# Designing a nanobody against a bacterial MbtH domain protein

The target is a bacterial MbtH domain protein: MNNPFDNESGEFVVLINDEGQHSLWPTFRETPKGWRIAFGEGGRSRAECLGYIEQAWTDIRPLSLRA

The starting nanobody, numbered sequentially along its chain, is: QVQLVESGGGLVQAGGSLRLSCAASGSTSSIVHMGWYRQAPGKQRELVATITRGGRTNYADSVKGRFTISRDNAKNTVYLQMNSLKPEDTAVYYCRHIDVSGAPYNDYWGQGTQVTVSS

Modelled complex:
Amino acid sequence: MNNPFDNESGEFVVLINDEGQHSLWPTFRETPKGWRIAFGEGGRSRAECLGYIEQAWTDIRPLSLRA
Amino acid sequence: QVQLVESGGGLVQAGGSLRLSCAASGSTSSIVHMGWYRQAPGKQRELVATITRGGRTNYADSVKGRFTISRDNAKNTVYLQMNSLKPEDTAVYYCRHIDVSGAPYNDYWGQGTQVTVSS
């Protein structure tokens, strides 16, 4: 059974929560409660989504813990 | 799963240099943030340096110009080159990796390596 998160030809979105945390997420899975699509609605490549996370999530501290 | 193994710590005189290594093994393809943190006795753990999958770096003000973070993708290893060491750099240094394949992300830490800088 292949891990869908590692599928280079899969379709993904980037999820974000209220703490500013980001996640790579396969499009065929239901979005978990507390998360919303930040990038790639309709599906983007794994590389595009990882690139988005790298650029967008620059401070990994939860928003609730920032001064 | 990801396992992190740190090495390269030790005792060094002020003004000296050390190079820390953090070797990652396991499922590393979704790691986006990698970095080094340190904790001196009686203090909170603090960020030292970070590097992203794409090579973007960031440094604490206290180490800028003296420390360099780098990465060898083929070896899945992150390095911290520490030059011009000061006694205030004495701490346990921890490697951290952030894997974004999940909600929430997966947070991996090494066991730490001691760096002691004598005057």

All structures and binding outcomes here are computed predictions, and none comes from an experiment.

## CDR2 and the contacts with target R46 and W35

The first variant makes the change R56Y in CDR2, where the arginine only grazes target Q55. Predicted affinity is essentially unchanged, and the starting design remains the baseline, the best design so far and the parent of the next variant. The tyrosine rests on target T58 and binder N58 hydrogen-bonds to that residue's backbone, but binder S30 loses its bond to target R46. The gains and the loss may cancel.

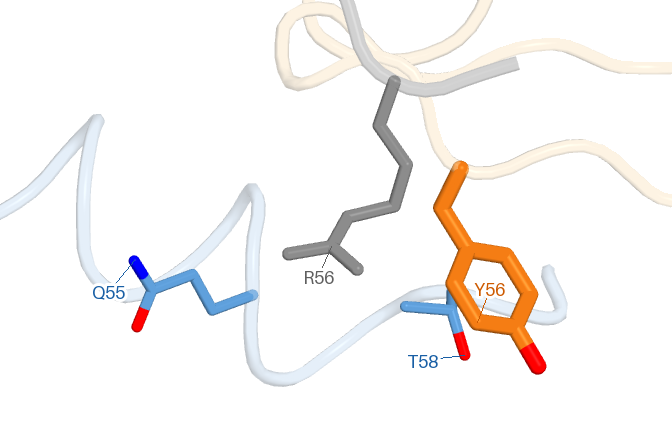
R56Y beside target Q55 and T58, with the old side chain gray, the new one orange and target residues blue. Dashes in these pictures mark polar contacts in a single prediction; only those that persist from model to model count as bonds in the text.

S29A+A103F changes a CDR1 serine that hydrogen-bonds to target R46 and a CDR3 alanine lying against target W25 and W35. Predicted affinity is much lower, and the nanobody cannot be placed reliably. A lost hydrogen bond, crowding at the tryptophans, or both could be responsible.

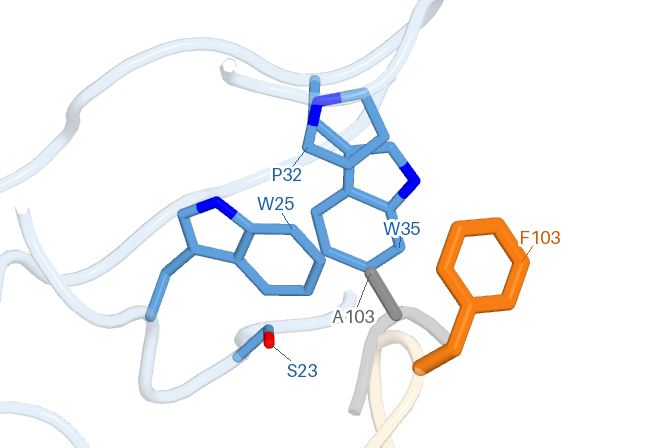
A103F near target W25, P32 and W35.

In S30R+P104S, the serine being replaced also bonds to target R46, while the CDR3 proline lightly brushes target W35. The pair gives far lower predicted affinity and no dependable model of the complex. Repulsion between the new arginine and target R46 is plausible, as is a loss of loop stiffness.

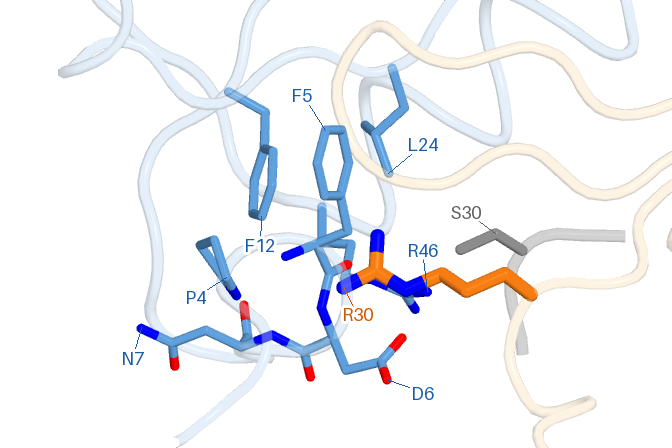
S30R, overlaid on the earlier design's pose, near target F5, D6 and R46.

## Around target L24, E54 and W57

V100P alters a CDR3 valine that sits against target I53 and W57 and forms a backbone-to-backbone hydrogen bond with target L24. Predicted affinity is lower. Proline keeps the contacts with target L24 and I53 and engages target S23, but leaves W57, and binder G102 loses its own bond to S23. The constrained ring may shift how the loop sits.

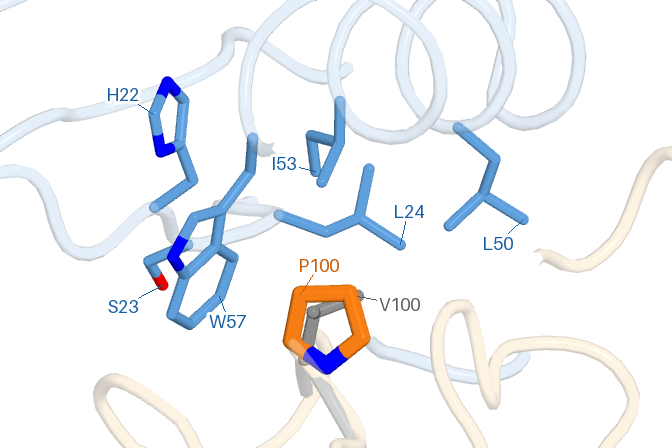
V100P among target S23, L24, I53 and W57.

R53S shortens a CDR2 arginine that makes only glancing contact with target L50 and E54. Predicted affinity is higher, and R53S enters the baseline. The serine itself hardly meets the target, but binder R56 now forms a salt bridge with target E54. Removing one arginine may give the other room to pair with the carboxylate.

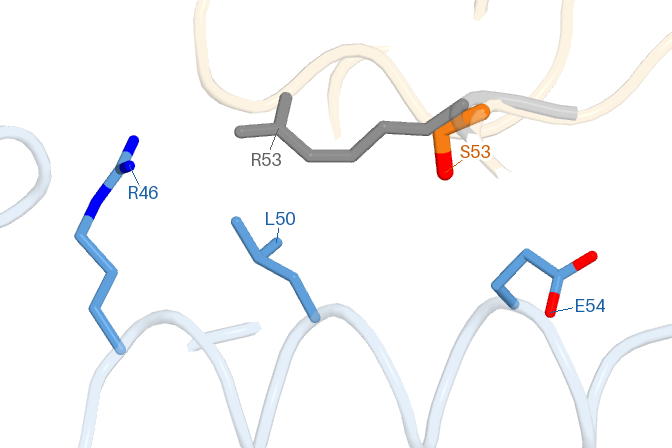
R53S near target R46, L50 and E54.

V100T+Y105K changes the valine facing target I53 and W57 together with a CDR3 tyrosine resting on target Q21 and W57. This variant has much lower predicted affinity and no clear binding geometry. Both changes bring more polar groups toward a largely hydrophobic surface, which may be costly.

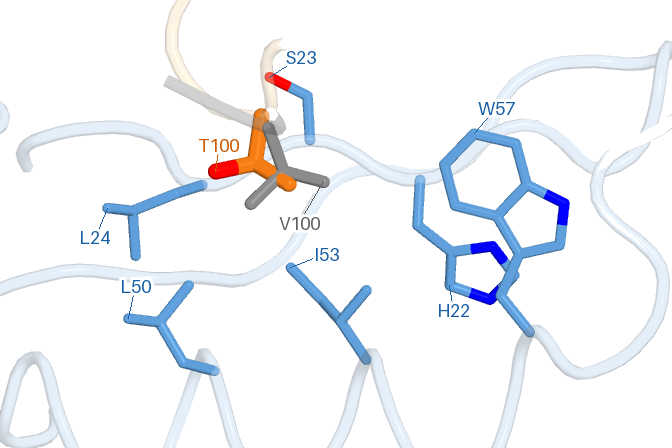
V100T among target L24, I53 and W57.

T52D replaces a CDR2 threonine that both touches and hydrogen-bonds to target E54. Predicted affinity falls sharply. The aspartate scarcely reaches that glutamate, and although binder S53 picks up a bond to it, binder R56 loses its salt bridge. Repulsion between the carboxylates is the likely cause.

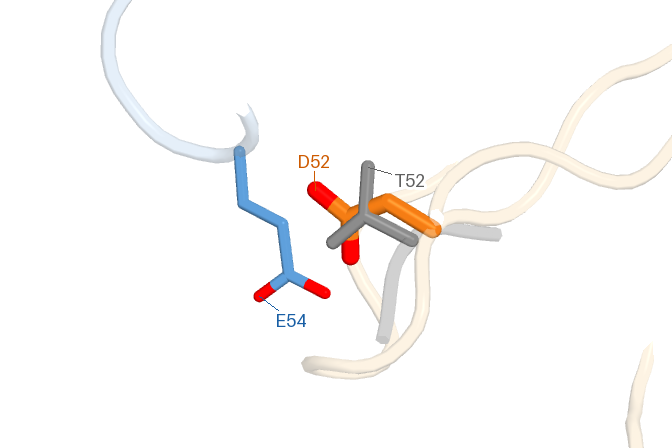
T52D beside target E54.

V100H returns to the valine that bonds to the target L24 backbone and touches target I53 and W57. Predicted affinity is far lower. Histidine touches all three residues but gives up the backbone bond, and binder A103 comes away from target W35. The larger, polar ring probably displaces the loop.

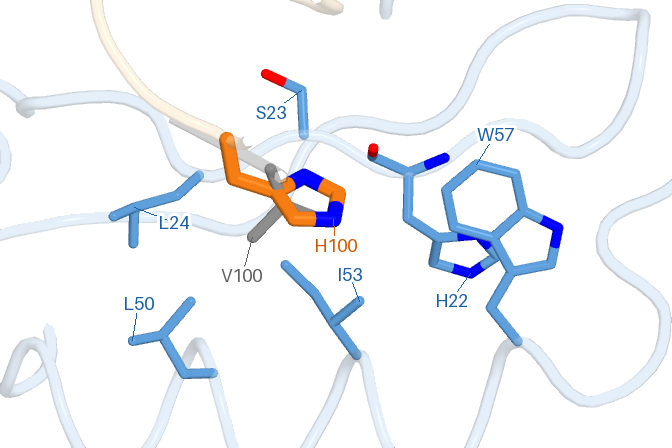
V100H among target S23, L24, I53 and W57.

H33Y changes a CDR1 histidine that lies against target W57 and I60 and hydrogen-bonds to the W57 backbone. The result is much lower predicted affinity. Tyrosine preserves those contacts, so they do not explain the drop. The salt bridge from binder R56 to target E54 disappears, perhaps because the longer, hydroxyl-bearing side chain disturbs its neighbours.

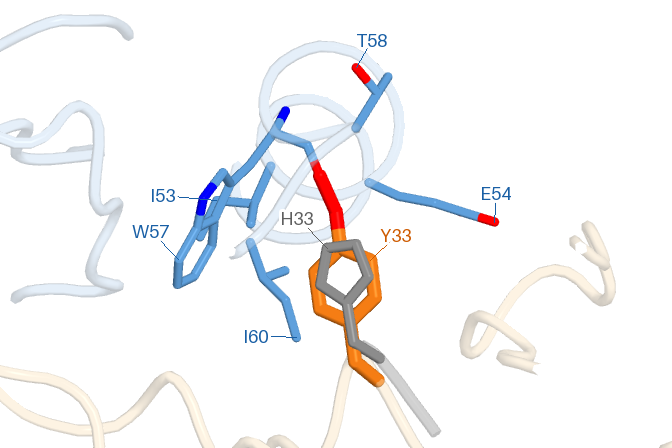
H33Y near target E54, W57 and I60.

## CDR3 and the surface from target W35 to I60

S30V+A103L replaces the serine bonded to target R46 and the alanine against target W25 and W35. Predicted affinity is far lower, with no convincing placement. As with A103F, a larger residue may not fit at the tryptophans, but neither enlargement is tested alone.

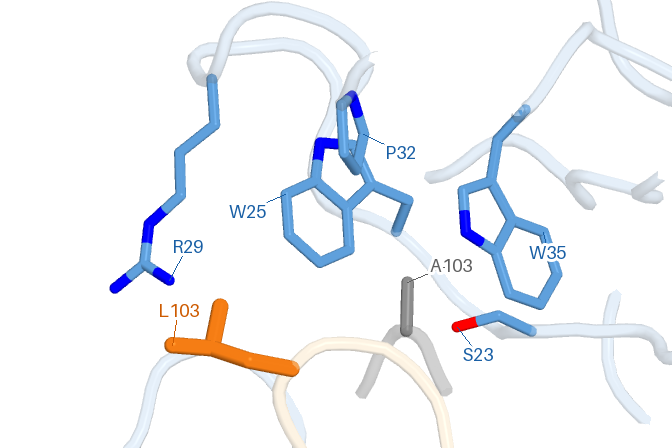
A103L near target W25, P32 and W35.

G102S+Y105P changes a glycine whose backbone bonds to target S23 and the tyrosine on target Q21 and W57. Predicted affinity is higher, and both changes join the baseline. Serine keeps the backbone bond, while proline retains the tyrosine's partners and adds target W35. Elsewhere, binder S29 gains hydrogen bonds to target D6 and R46, and binder R96 gains one to the target I60 backbone. Either change could help by stiffening CDR3.

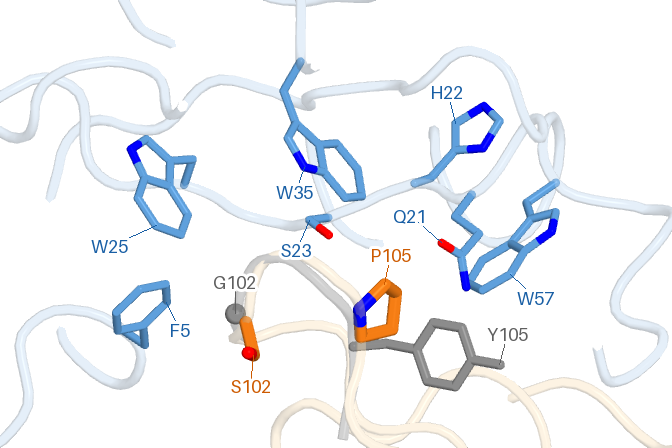
G102S and Y105P near target Q21, S23, W35 and W57.

T52S+R96P alters the threonine at target E54 and a CDR3 arginine that bonds to the target I60 backbone and leans on target P62. Much lower predicted affinity follows. Serine makes little contact with E54, proline touches I60 without bonding to it, and binder R56 loses its salt bridge. The missing polar contacts at either site may account for the drop.

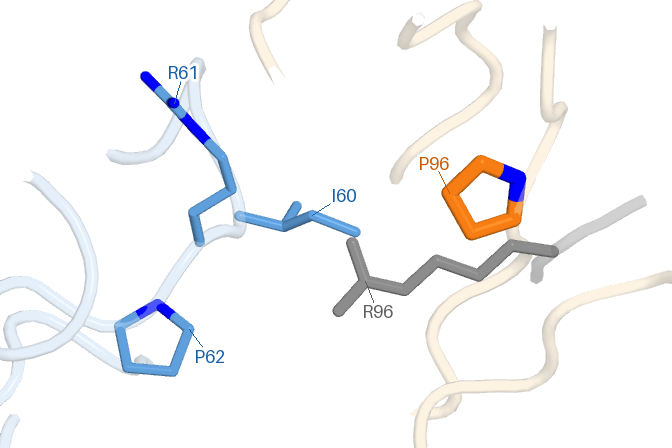
R96P beside target I60, R61 and P62.

V100L+P105L replaces the valine on target I53 and W57 and the proline on target Q21, W35 and W57. Predicted affinity is far lower, and the arrangement of the complex is uncertain. Two larger side chains may crowd W57, and removing proline may loosen the loop.

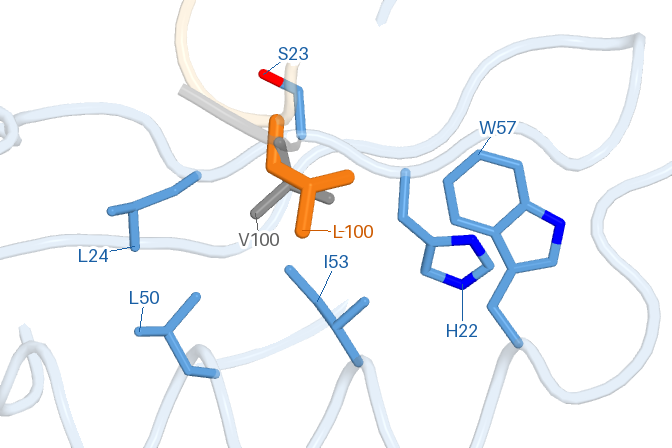
V100L, from the paired variant, near target L24, I53 and W57.

T50L changes a CDR2 threonine that just reaches target I60. This variant has lower predicted affinity. Leucine settles against I60, but binder R56 loses a hydrogen bond to the target E54 backbone. The added hydrophobic contact apparently does not repay that disturbance.

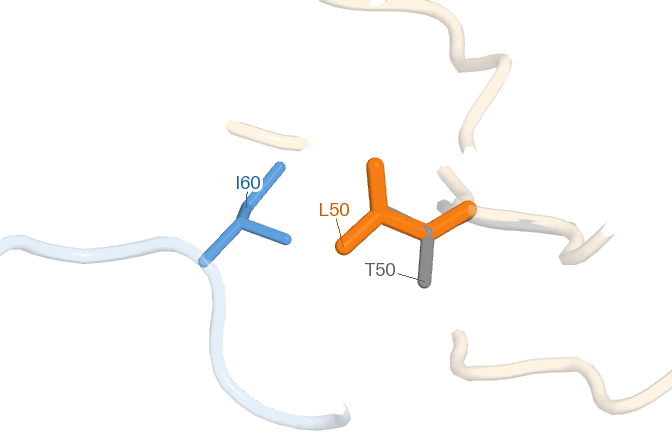
T50L beside target I60.

V100L alone adds one carbon to the side chain facing target I53 and W57. Predicted affinity is much lower. Leucine keeps the valine's contacts and adds a backbone bond to target S23, yet binder S29 loses its bonds to target D6 and R46. Extra bulk here may tilt the nanobody enough to disrupt CDR1.

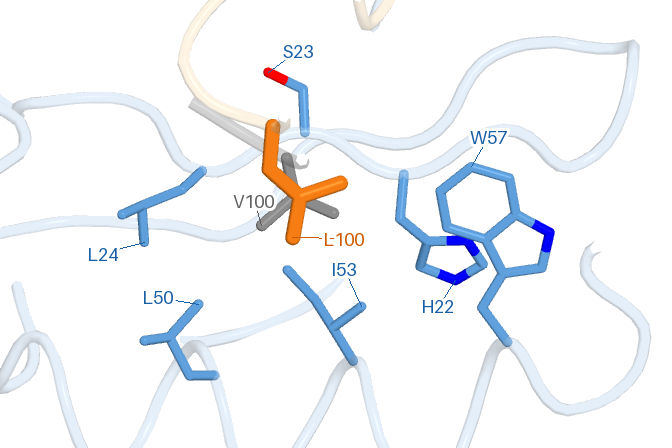
V100L among target S23, L24, I53 and W57.

## CDR1, from target R46 to W57

S29W+S101M replaces the serine bonded to target D6 and R46 and a CDR3 serine touching target F5. Together they give far lower predicted affinity. Tryptophan spreads over target F5, L24, R46 and L50, and methionine stays on F5. Hydrogen bonds from binder positions 29, 30, 56 and 96 vanish, suggesting that broader contact is a poor substitute for them.

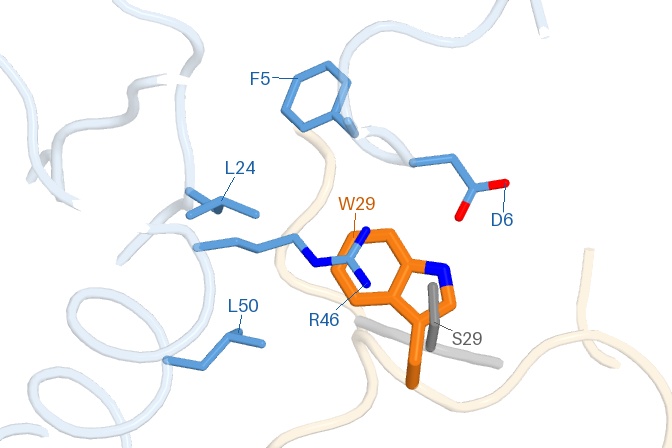
S29W among target F5, D6, L24, R46 and L50.

H33F+P105G changes the histidine at target W57 and I60 and the proline at target Q21, W35 and W57. Predicted affinity drops steeply. Phenylalanine loses the bond to the W57 backbone but adds contact with target I53, while glycine only skims target S23. Losing the proline's contacts and rigidity is a plausible cost.

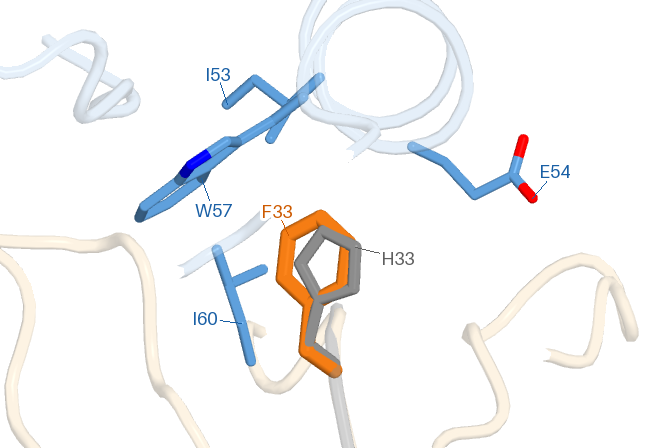
H33F near target I53, E54, W57 and I60.

S30T+H33F changes the same histidine along with the serine that bonds to target R46. Predicted affinity is higher, and the pair enters the baseline. Threonine gives up the hydrogen bond and only brushes target F5, L24 and R46, while phenylalanine lies across target I53, E54, W57 and I60. A nonpolar ring may suit this patch, though neither change is isolated. The result also points toward P105G as the liability in the previous variant.

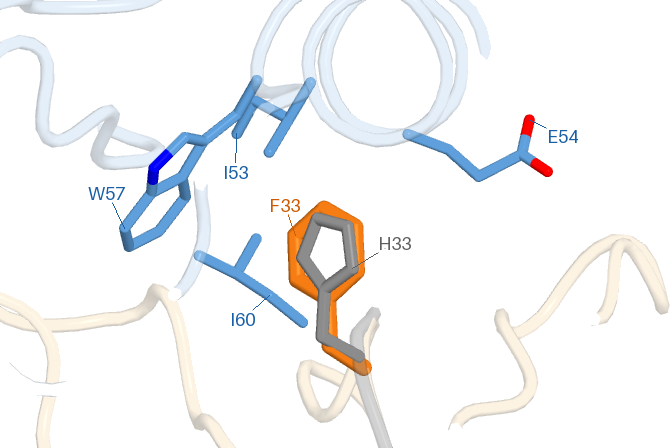
H33F among target I53, E54, W57 and I60.

F33L+P105D replaces that phenylalanine on target I53, E54, W57 and I60, and the proline now resting on target Q21 and W57. Predicted affinity is far lower, and no trustworthy structure emerges. Leucine may cover the patch less well, and aspartate may be costly to bury beside tryptophan.

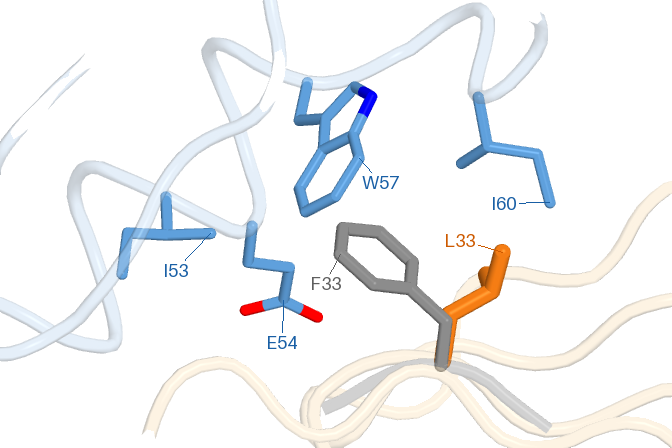
F33L near target I53, E54, W57 and I60.

## The whole interface

The best design carries S30T+H33F+R53S+G102S+Y105P. Its predicted affinity is much higher than the starting design's, and its interface is modelled with confidence.

Its sequence is: QVQLVESGGGLVQAGGSLRLSCAASGSTSTIVFMGWYRQAPGKQRELVATITSGGRTNYADSVKGRFTISRDNAKNTVYLQMNSLKPEDTAVYYCRHIDVSSAPPNDYWGQGTQVTVSS

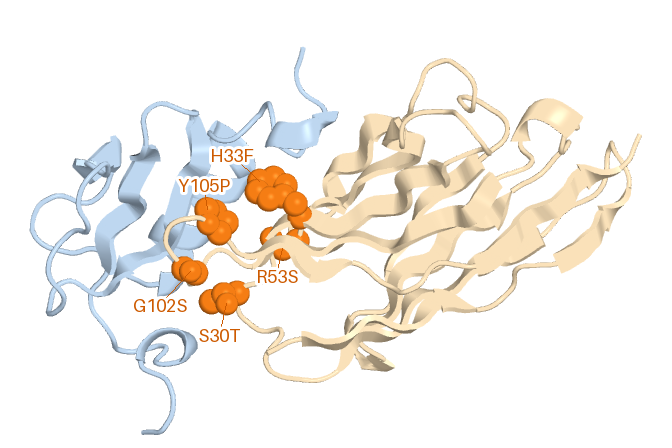
The final complex, with the target pale blue, the binder pale orange and the changed side chains as orange spheres.

The predictions favor closely fitted nonpolar side chains over target I53, W57 and I60: phenylalanine at binder position 33, isoleucine at 98, valine at 100 and proline at 105. Position 100 appears especially selective, since proline, histidine and leucine each lower predicted affinity. The backbones of binder V100 and S102 bond to target L24 and S23, while the small binder A103 lies against target W25 and W35.

Around this core, the predictions favor polar contacts: binder S29 with target D6 and R46, binder T52 and R56 with target E54, and binder R96 with the target I60 backbone. Serine is preferred to arginine at binder position 53. They disfavor aspartate at 52, tyrosine at 33 and leucine at 50. Less certainly, because the evidence comes from paired changes, they also disfavor bulk at 29 and 103, and charge or glycine at 105.